# Reading a Mixed Surface: A Nanobody Against a DUF3303 Domain

The chemical problem here is a surface that asks for two things at once. Our target is a bacterial DUF3303 domain-containing protein. Its site offers acids (Asp12, Glu21, Glu28, Asp74), greasy residues (Phe26, Ile71, Phe76), small ones (Ala22, Ala24, Gly25) and polar Asn75. A binder must pair charge with charge while still burying oil against oil.

Target sequence: MQTYIVHWQFPDQESHMQGAEAFAGFVEGGCEGDEFDGFKVLNRVVNPEGANGWAIVESSNHQNIWKWSSIWVDNFGVEIEVTPVLTDKEFLSVHKEIAAASN

The binder is a nanobody, which reaches its target through three loops, CDR1 to CDR3. Residues are numbered sequentially along each chain.

Starting nanobody: QVQLVESGGGLVQAGGSLRLSCAASGSFRILLSMGWYRQAPGKQRDFLAVIYLRGRTNYADSVKGRFTISRDNAKNTAYLQMNSLKVEDTAVYYCAALVISGGISDYWGQGTQVTVSS

Predicted structure:
């Protein structure tokens, strides 16, 4: 499992209005699909004024990120940007490993 | 709950055309994608076509150029126009939909028989 920031952007006002209605239903339904084998949303924030948002996710691979986002891309045309990142704990683990190898 | 009802199946001669309809009803917020599948006796259910909310489509290679999927979002209905029908198109045709109501869920119709005679 690795950590990613996912940014999504609706392409126009119509897609955003439809997507907001869909997202409201998704949240009211308990966010089913935000967790499955090899994938979990850790946090999500929305920016309605910008018709976009961000999620911090854990995923075992890129395929699971696509499985998670594909409904929104296919139905609303959202644009997705995926950035691999490290949490504080992940950073520290790698930092200690690098330091040990330098000795 | 969401219910999908297929209609328009029946008997048709080879080379003919048929249009299937799938009407979605019940309580849902948004009808995302709608698709058509078919199953011949003793075979697995085969994907034919899908249409997404904004109108993008994908087709199975076996029906590309002969079958056309469309949707009417005001009626919550999908259509499958089947042209140049062959005996091997004989099957039960199923409508499927991906829906947001209380989460994201798949729904299936009960199927409609299409029989193509030579």
């Amino acid at each position: 499992m690795q950590t990613y920031i996912v940014h999504w952007q609706f392409p126009d006002q119509e897609s955003h209005m439809q997507g907001a209605e869909a997202f409201a239903g998704f949240v009211e339904g308990g966010c089913e699909g935000d967790e499955f084998d090899g994938f979990k949303v850790l946090n999500r924030v929305v920016n309605p004024e910008g018709a976009n948002g961000w999620a911090i996710v854990e995923s075992s691979n890129h395929q699971n990120i696509w499985k998670w986002s594909s409904i929104w891309v296919d139905n609303f045309g959202v644009e997705i940007e995926v950035t691999p990142v490290l949490t504080d704990k992940e950073f520290l683990s790698v930092h200690k490993e690098i330091a040990a190898a330098s000795n | 709950q969401v219910q999908l009802v297929e209609s328009g199946g029946g008997l048709v001669q080879a080379g003919g055309s048929l249009r299937l309809s799938c009407a979605a009803s019940g309580s849902f917020r948004i009808l995302l994608s709608m698709g058509w599948y078919r199953q011949a006796p003793g075979k697995q259910r085969d994907f034919l076509a899908v249409i997404y909310l904004r109108g993008r489509t994908n087709y199975a290679d076996s029906v590309k150029g002969r079958f056309t999927i469309s949707r009417d979002n005001a009626k919550n209905t999908a259509y499958l126009q089947m042209n140049s029908l062959k005996v091997e198109d004989t099957a039960v045709y199923y409508c499927a939909a991906l829906v947001i109501s209380g989460g994201i869920s798949d729904y299936w119709g009960q199927g409609t028989q299409v029989t193509v005679s030579s």

At the start, binder arginines 29, 54 and 56 face the acids, while Leu32, Leu53, Leu98, Ile100 and Ile104 cover the greasy patches. Structures and outcomes alike are computed, by comparing how a structure prediction model rates each interface; nothing is measured. Each candidate is compared with the current lead, which is the starting design for now.

## 1. Y52R/L53F

Binding to the target under Y52R/L53F is predicted to be impaired. Both positions sit in CDR2. In the lead, Tyr52 lies against target Asp74 and Asn75, and Leu53 covers Asn75 and Phe76 while its backbone hydrogen-bonds to Asn75. With both replacements, the model can't place either residue reliably, so the contacts offer no explanation, and the pair can't be separated. The starting design remains the lead.

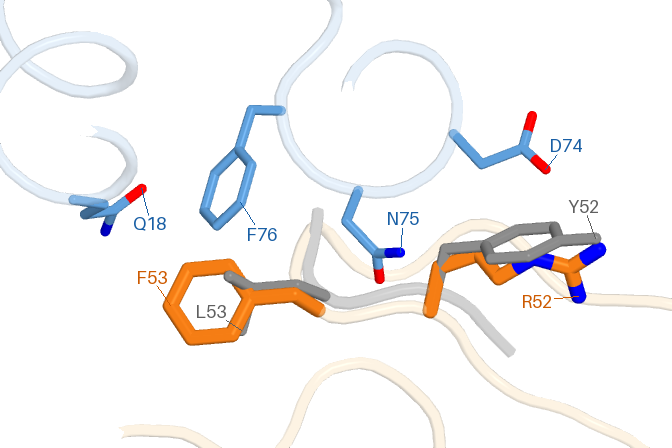
Close-up of Y52R/L53F, old side chains in gray, new ones in orange, and target residues Gln18, Asp74, Asn75 and Phe76 in blue. Only one of the repeated predictions is pictured each time, with dashes for its possible hydrogen bonds; the discussion ignores those that don't recur across predictions.

## 2. S33E

If you make S33E in this binder, predicted binding to the target goes up. Ser33, in CDR1, has only marginal contact with target Asn75. Glu33 forms a hydrogen bond to Asn75 through its backbone and another besides, and neighboring Ile30 now reaches Phe76. A plausible reason is that the longer, polar side chain gives the amide of Asn75 a partner. S33E is carried forward into the lead.

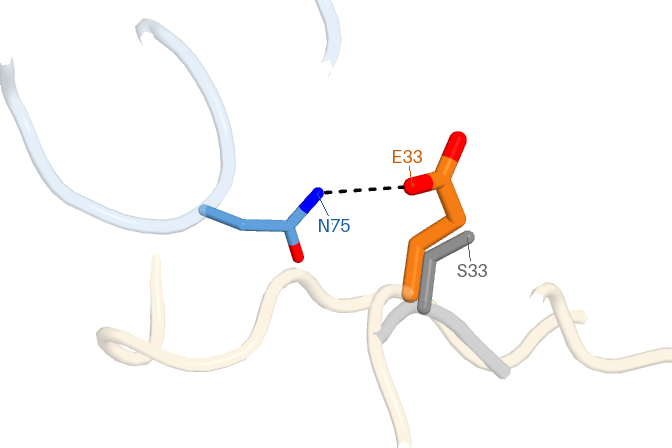
Close-up of S33E beside target residue Asn75.

## 3. L32T

It would seem that L32T leaves predicted affinity for the target lower. Residue 32, in CDR1, touches target Asn75 and Phe76 both before and after, and binder Ile100 even picks up Phe26 and Ile71. So the contact list doesn't account for the drop. Perhaps threonine, smaller and more polar than leucine, simply buries less greasy surface against Phe76. Leu32 stays.

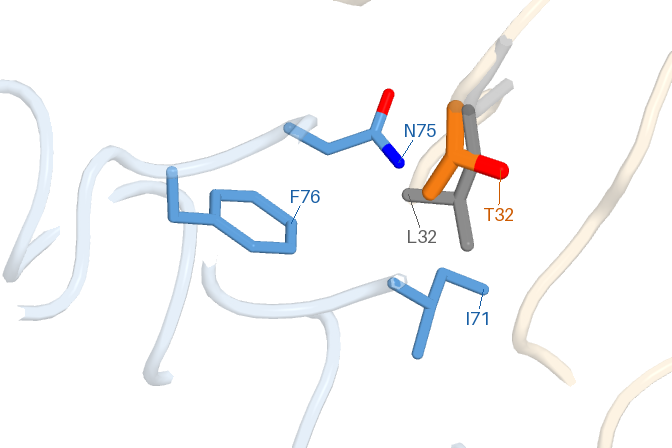
Close-up of L32T with target residues Ile71, Asn75 and Phe76.

## 4. R29K/Y52F

Note re R29K/Y52F: the pair is predicted to weaken affinity for the target. In CDR1, Arg29 forms salt bridges with target Glu21 and Glu28 and rests on Ala24 and Gly25; Lys29 keeps only Glu28 and Gly25. In CDR2, Phe52 holds the same neighbors as Tyr52, Asp74 and Asn75, but has no hydroxyl. The lost Glu21 pairing may contribute, though the two replacements can't be told apart here. The lead is unchanged.

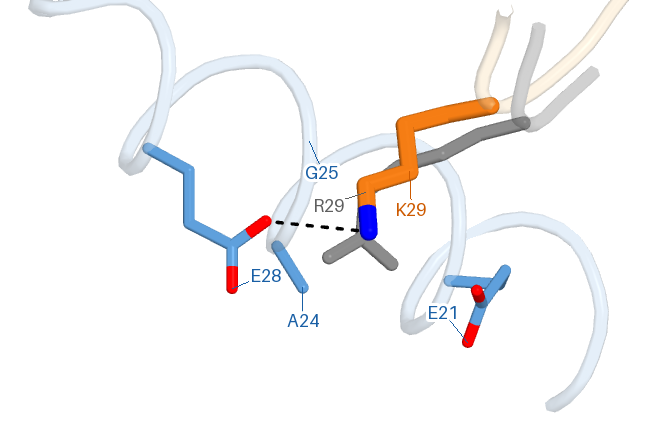
Close-up of R29K with target residues Glu21, Ala24, Gly25 and Glu28.

## 5. Y52H/L98Q

When Y52H/L98Q is applied, contact with the target should weaken, and by a large margin. His52 keeps Asp74 but loses Asn75. In CDR3, Leu98 sits against target Ile71, and Gln98 hardly meets it. Glu33 also gives up a hydrogen bond to Asn75, although Leu32 gains Ile71. One likely factor is polar glutamine facing a greasy isoleucine, but the share of each replacement is unknown. Tyr52 and Leu98 stay in the lead.

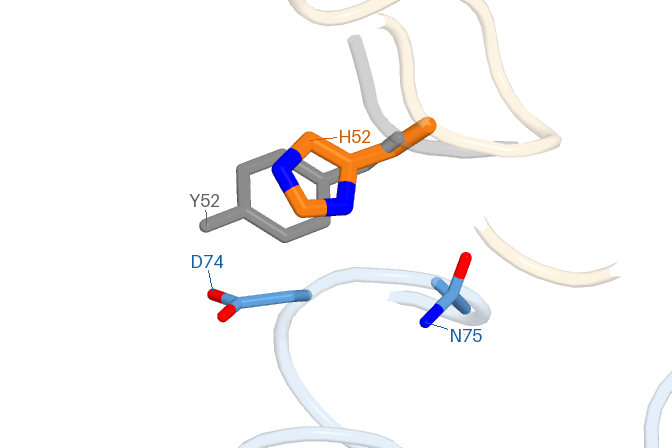
Close-up of Y52H with target residues Asp74 and Asn75.

## 6. L53G/I100M

Binding to the target under L53G/I100M is predicted to be impaired. Gly53 keeps the backbone hydrogen bond to Asn75 but, having no side chain, gives up the contact with Asn75 and Phe76. In CDR3, Met100 holds Ala22 and Gly25, as Ile100 does, and adds Phe26 and Trp72. Meanwhile Ile104 lets go of Phe26. The bare glycine is a reasonable suspect, but this pair alone can't prove it. The lead stands.

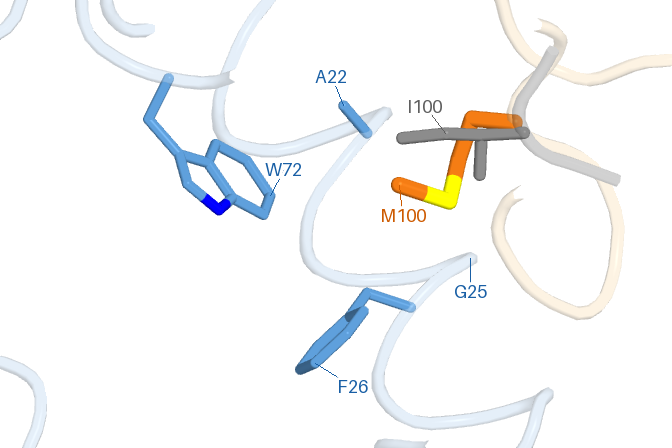
Close-up of I100M with target residues Ala22, Gly25, Phe26 and Trp72.

## 7. L53R/I100M

If you make L53R/I100M in this binder, predicted binding to the target goes up. Arg53 keeps everything Leu53 has with Asn75 and Phe76 and adds a hydrogen bond to Gln18. Met100 again reaches Phe26 as well as Ala22 and Gly25. Elsewhere, Arg54 gains a hydrogen bond to Ser15, and the backbones of binder Gly103 and target Gly25 pair up. Beside the same Met100, arginine at 53 is favored over glycine, perhaps because it is long enough to span both polar and greasy neighbors. The effect of I100M alone stays unresolved. Both replacements join the lead.

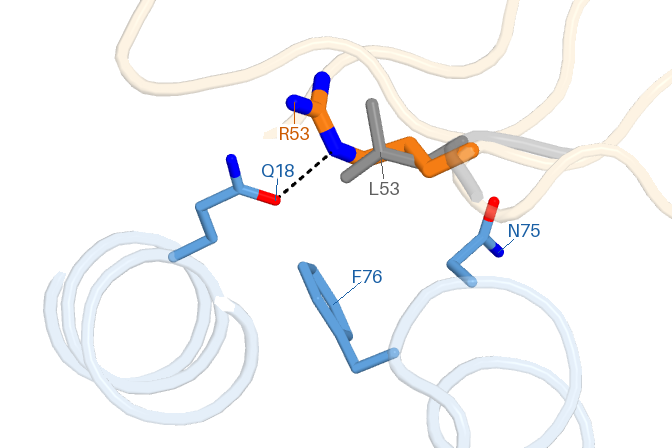
Close-up of L53R with target residues Gln18, Asn75 and Phe76.

## 8. E33F

It would seem that E33F leaves predicted affinity for the target far lower. In the lead, Glu33 makes two hydrogen bonds to Asn75, one of them from its backbone. The model gives no trustworthy placement for Phe33, so we can't see what replaces them. Still, phenylalanine's side chain can't hydrogen-bond, which suits a polar asparagine poorly. Glu33 is kept.

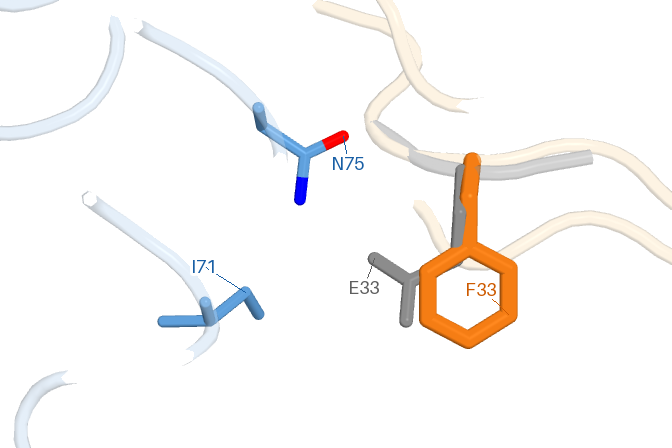
Close-up of E33F with target residues Ile71 and Asn75.

## 9. R53Y

Note re R53Y: predicted affinity for the target stays about as is. Tyr53 rests on Gln18, Asn75 and Phe76 and keeps the backbone hydrogen bond to Asn75; only the hydrogen bond to Gln18 disappears. Next door, Arg54 loses Asp12 and Ser15 but gains a backbone pairing with Asn75. Tyrosine's large aromatic face probably makes up for the missing charge. With no gain, Arg53 remains in the lead.

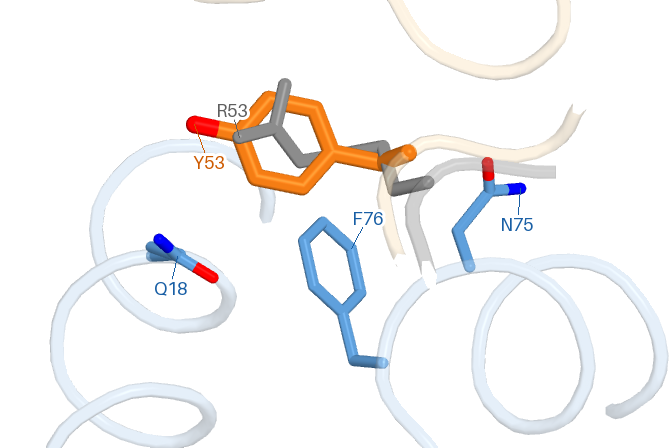
Close-up of R53Y with target residues Gln18, Asn75 and Phe76.

## 10. R29N

When R29N is applied, contact with the target should persist about unchanged in strength. Arg29 has salt bridges to Glu21 and Glu28 and touches Ala24. Asn29 is shorter and uncharged, and keeps only Glu21, now through a hydrogen bond; Ile104 also drifts off Ile71. The even result suggests that these surface charge pairs add little net benefit, and that one hydrogen bond may be enough. The lead keeps Arg29.

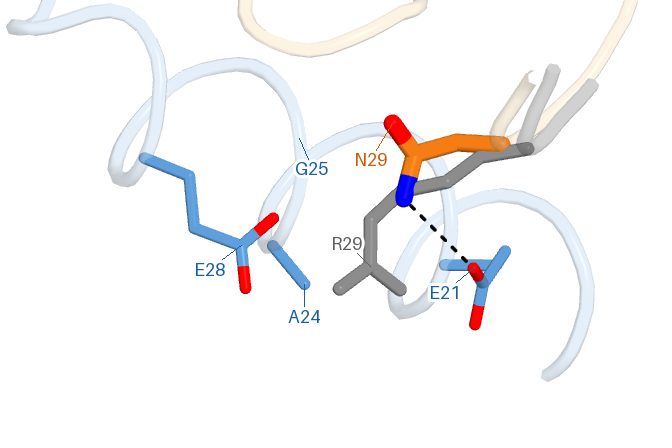
Close-up of R29N with target residues Glu21, Ala24, Gly25 and Glu28.

## 11. Y52R/R56N

Binding to the target under Y52R/R56N is predicted to be impaired. Arg52 still lies against Asp74 and Asn75, as Tyr52 does. At position 56, also in CDR2, arginine's salt bridge with Asp74 is gone, and Asn56 has little contact with it. Glu33 and Arg54 lose polar bonds too. Removing a positive charge that faces an acid is a likely cost, although Y52R may share the blame. The lead holds.

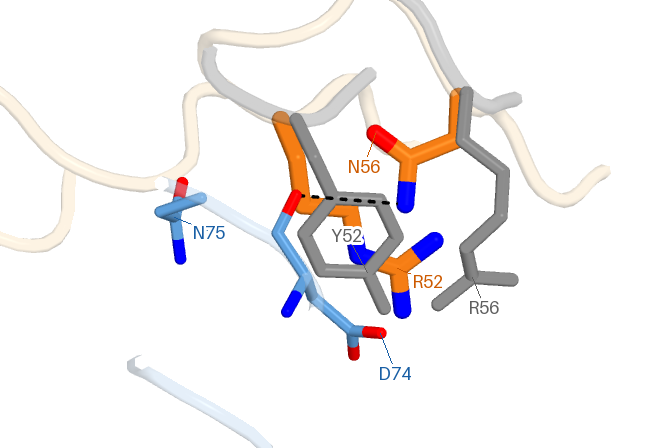
Close-up of Y52R/R56N with target residues Asp74 and Asn75.

## 12. G102R

If you make G102R in this binder, predicted binding to the target goes up. Gly102, in CDR3, only grazes target Gly25 and Gly29. Arg102 lies along Glu28, and its side chain hydrogen-bonds to that residue's backbone. A long, positive side chain beside an acid is plausibly the benefit, where glycine has nothing to offer. G102R becomes part of the lead.

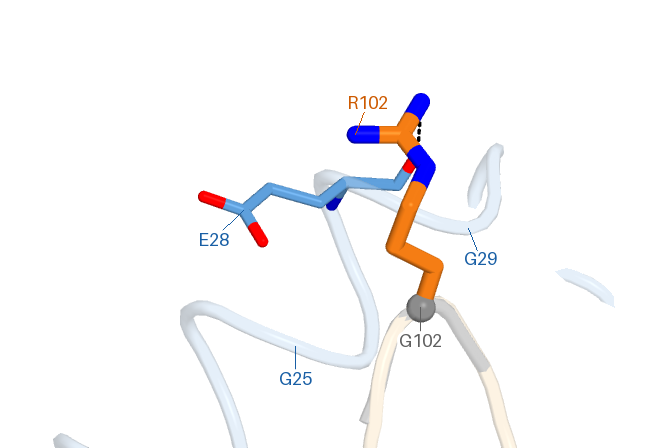
Close-up of G102R with target residues Gly25, Glu28 and Gly29.

## 13. R54L

It would seem that R54L leaves predicted affinity for the target about where it was. Arg54, in CDR2, has a salt bridge with Asp12, a hydrogen bond to Ser15, and contact with Asn75, Phe76 and Gly77. Leu54 keeps only Asn75 and Phe76. Perhaps greasy contact with Phe76 offsets the lost polar bonds. Arg54 stays in the lead.

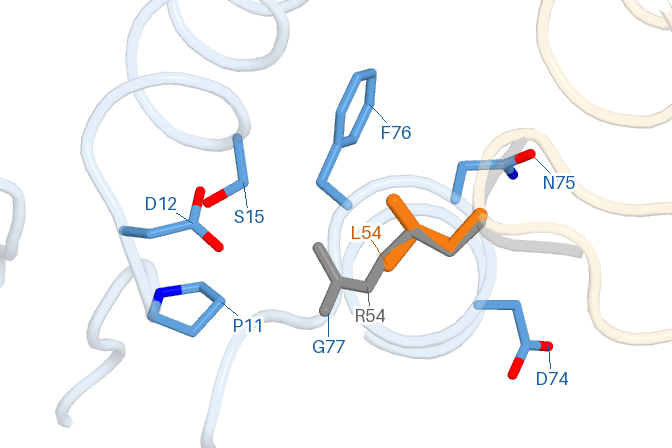
Close-up of R54L with target residues Pro11, Asp12, Ser15, Asp74, Asn75, Phe76 and Gly77.

## 14. S101D

Note re S101D: predicted affinity for the target stays about as is. Ser101, in CDR3, sits at the margin, near Gly25 and Glu28. Asp101 is just as peripheral, near Gly25 and Phe26, while Arg29 regains Gly25. With so little contact to alter, a small effect is unsurprising. Ser101 stays.

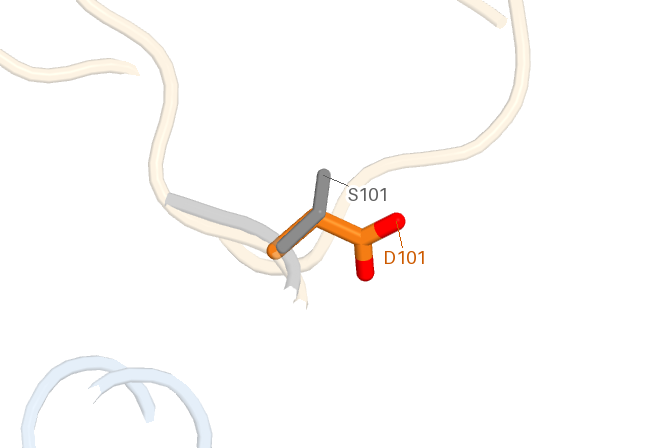
Close-up of S101D, where no target residue is close enough to be drawn.

## 15. S101T

When S101T is applied, contact with the target should persist about unchanged. Threonine adds one methyl group to serine's hydroxyl side chain, yet Thr101 only skims Gly25. The extra bulk seems to find no target surface to cover. The lead is as before.

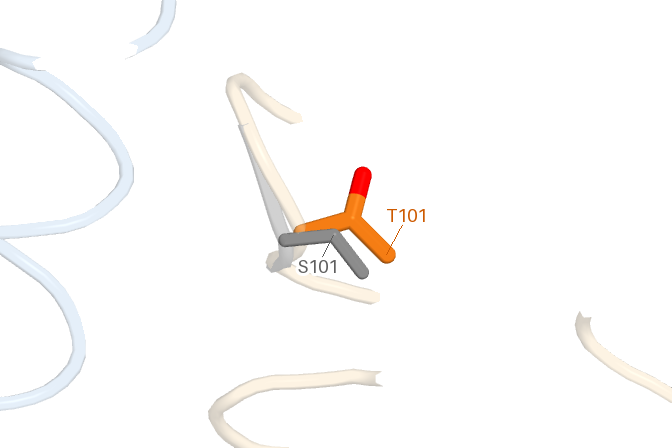
Close-up of S101T, where no target residue is close enough to be drawn.

## 16. S101G/R102K

Binding to the target under S101G/R102K is predicted to be about preserved. Gly101 remains marginal, near Gly25. Lys102 still lies against Glu28 but lacks arginine's hydrogen bond to its backbone. Both side chains are long and positive, which may be what counts here. The lead keeps Ser101 and Arg102.

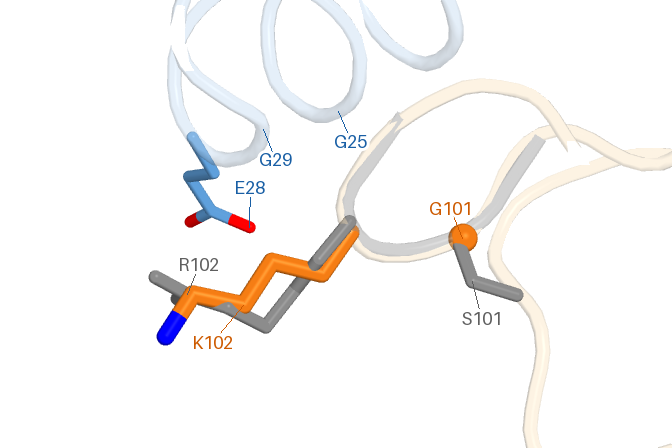
Close-up of S101G/R102K with target residues Gly25, Glu28 and Gly29.

## What this target wants

The best design overall carries S33E, L53R, I100M and G102R, and is predicted to be far better than the start. Whether it binds in reality is unknown.

Final nanobody: QVQLVESGGGLVQAGGSLRLSCAASGSFRILLEMGWYRQAPGKQRDFLAVIYRRGRTNYADSVKGRFTISRDNAKNTAYLQMNSLKVEDTAVYYCAALVMSRGISDYWGQGTQVTVSS

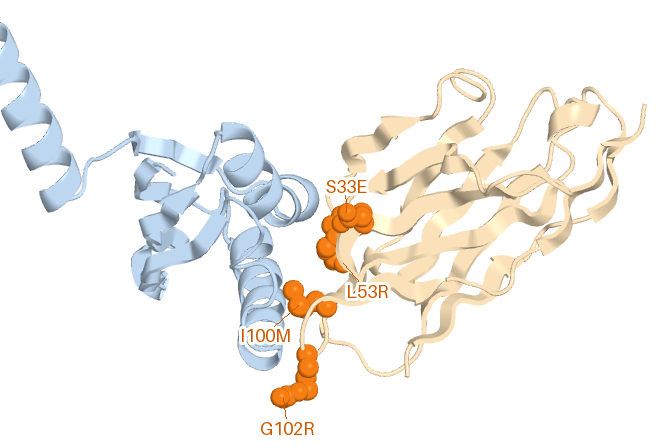
The whole final complex, target in pale blue and binder in pale orange, with the side chains that differ from the start as orange spheres.

The predictions favor a polar, hydrogen-bonding residue at 33 to meet Asn75, with glutamate the best seen and phenylalanine strongly disfavored. At 53 they favor a large side chain spanning Gln18, Asn75 and Phe76: arginine and tyrosine do equally well, and glycine does worse than arginine. At 102 they favor a long, positive residue beside Glu28.

Leucine is preferred to threonine at 32, against Phe76. Tyrosine at 52 looks worth keeping, since every candidate that replaces it scores worse, but each also changes a second residue. The same caution covers Arg56 facing Asp74 and Leu98 facing Ile71: keep them, without being sure how much each matters. Methionine at 100 reaches Phe26, but its own contribution is never isolated.

Positions 29, 54 and 101 look more forgiving. Asparagine at 29 and leucine at 54 each cost salt bridges without a clear penalty, so a charge pair on this surface isn't automatically valuable. What the predictions advise against is putting a polar side chain against the greasy patches, or leaving Asn75 without a polar partner.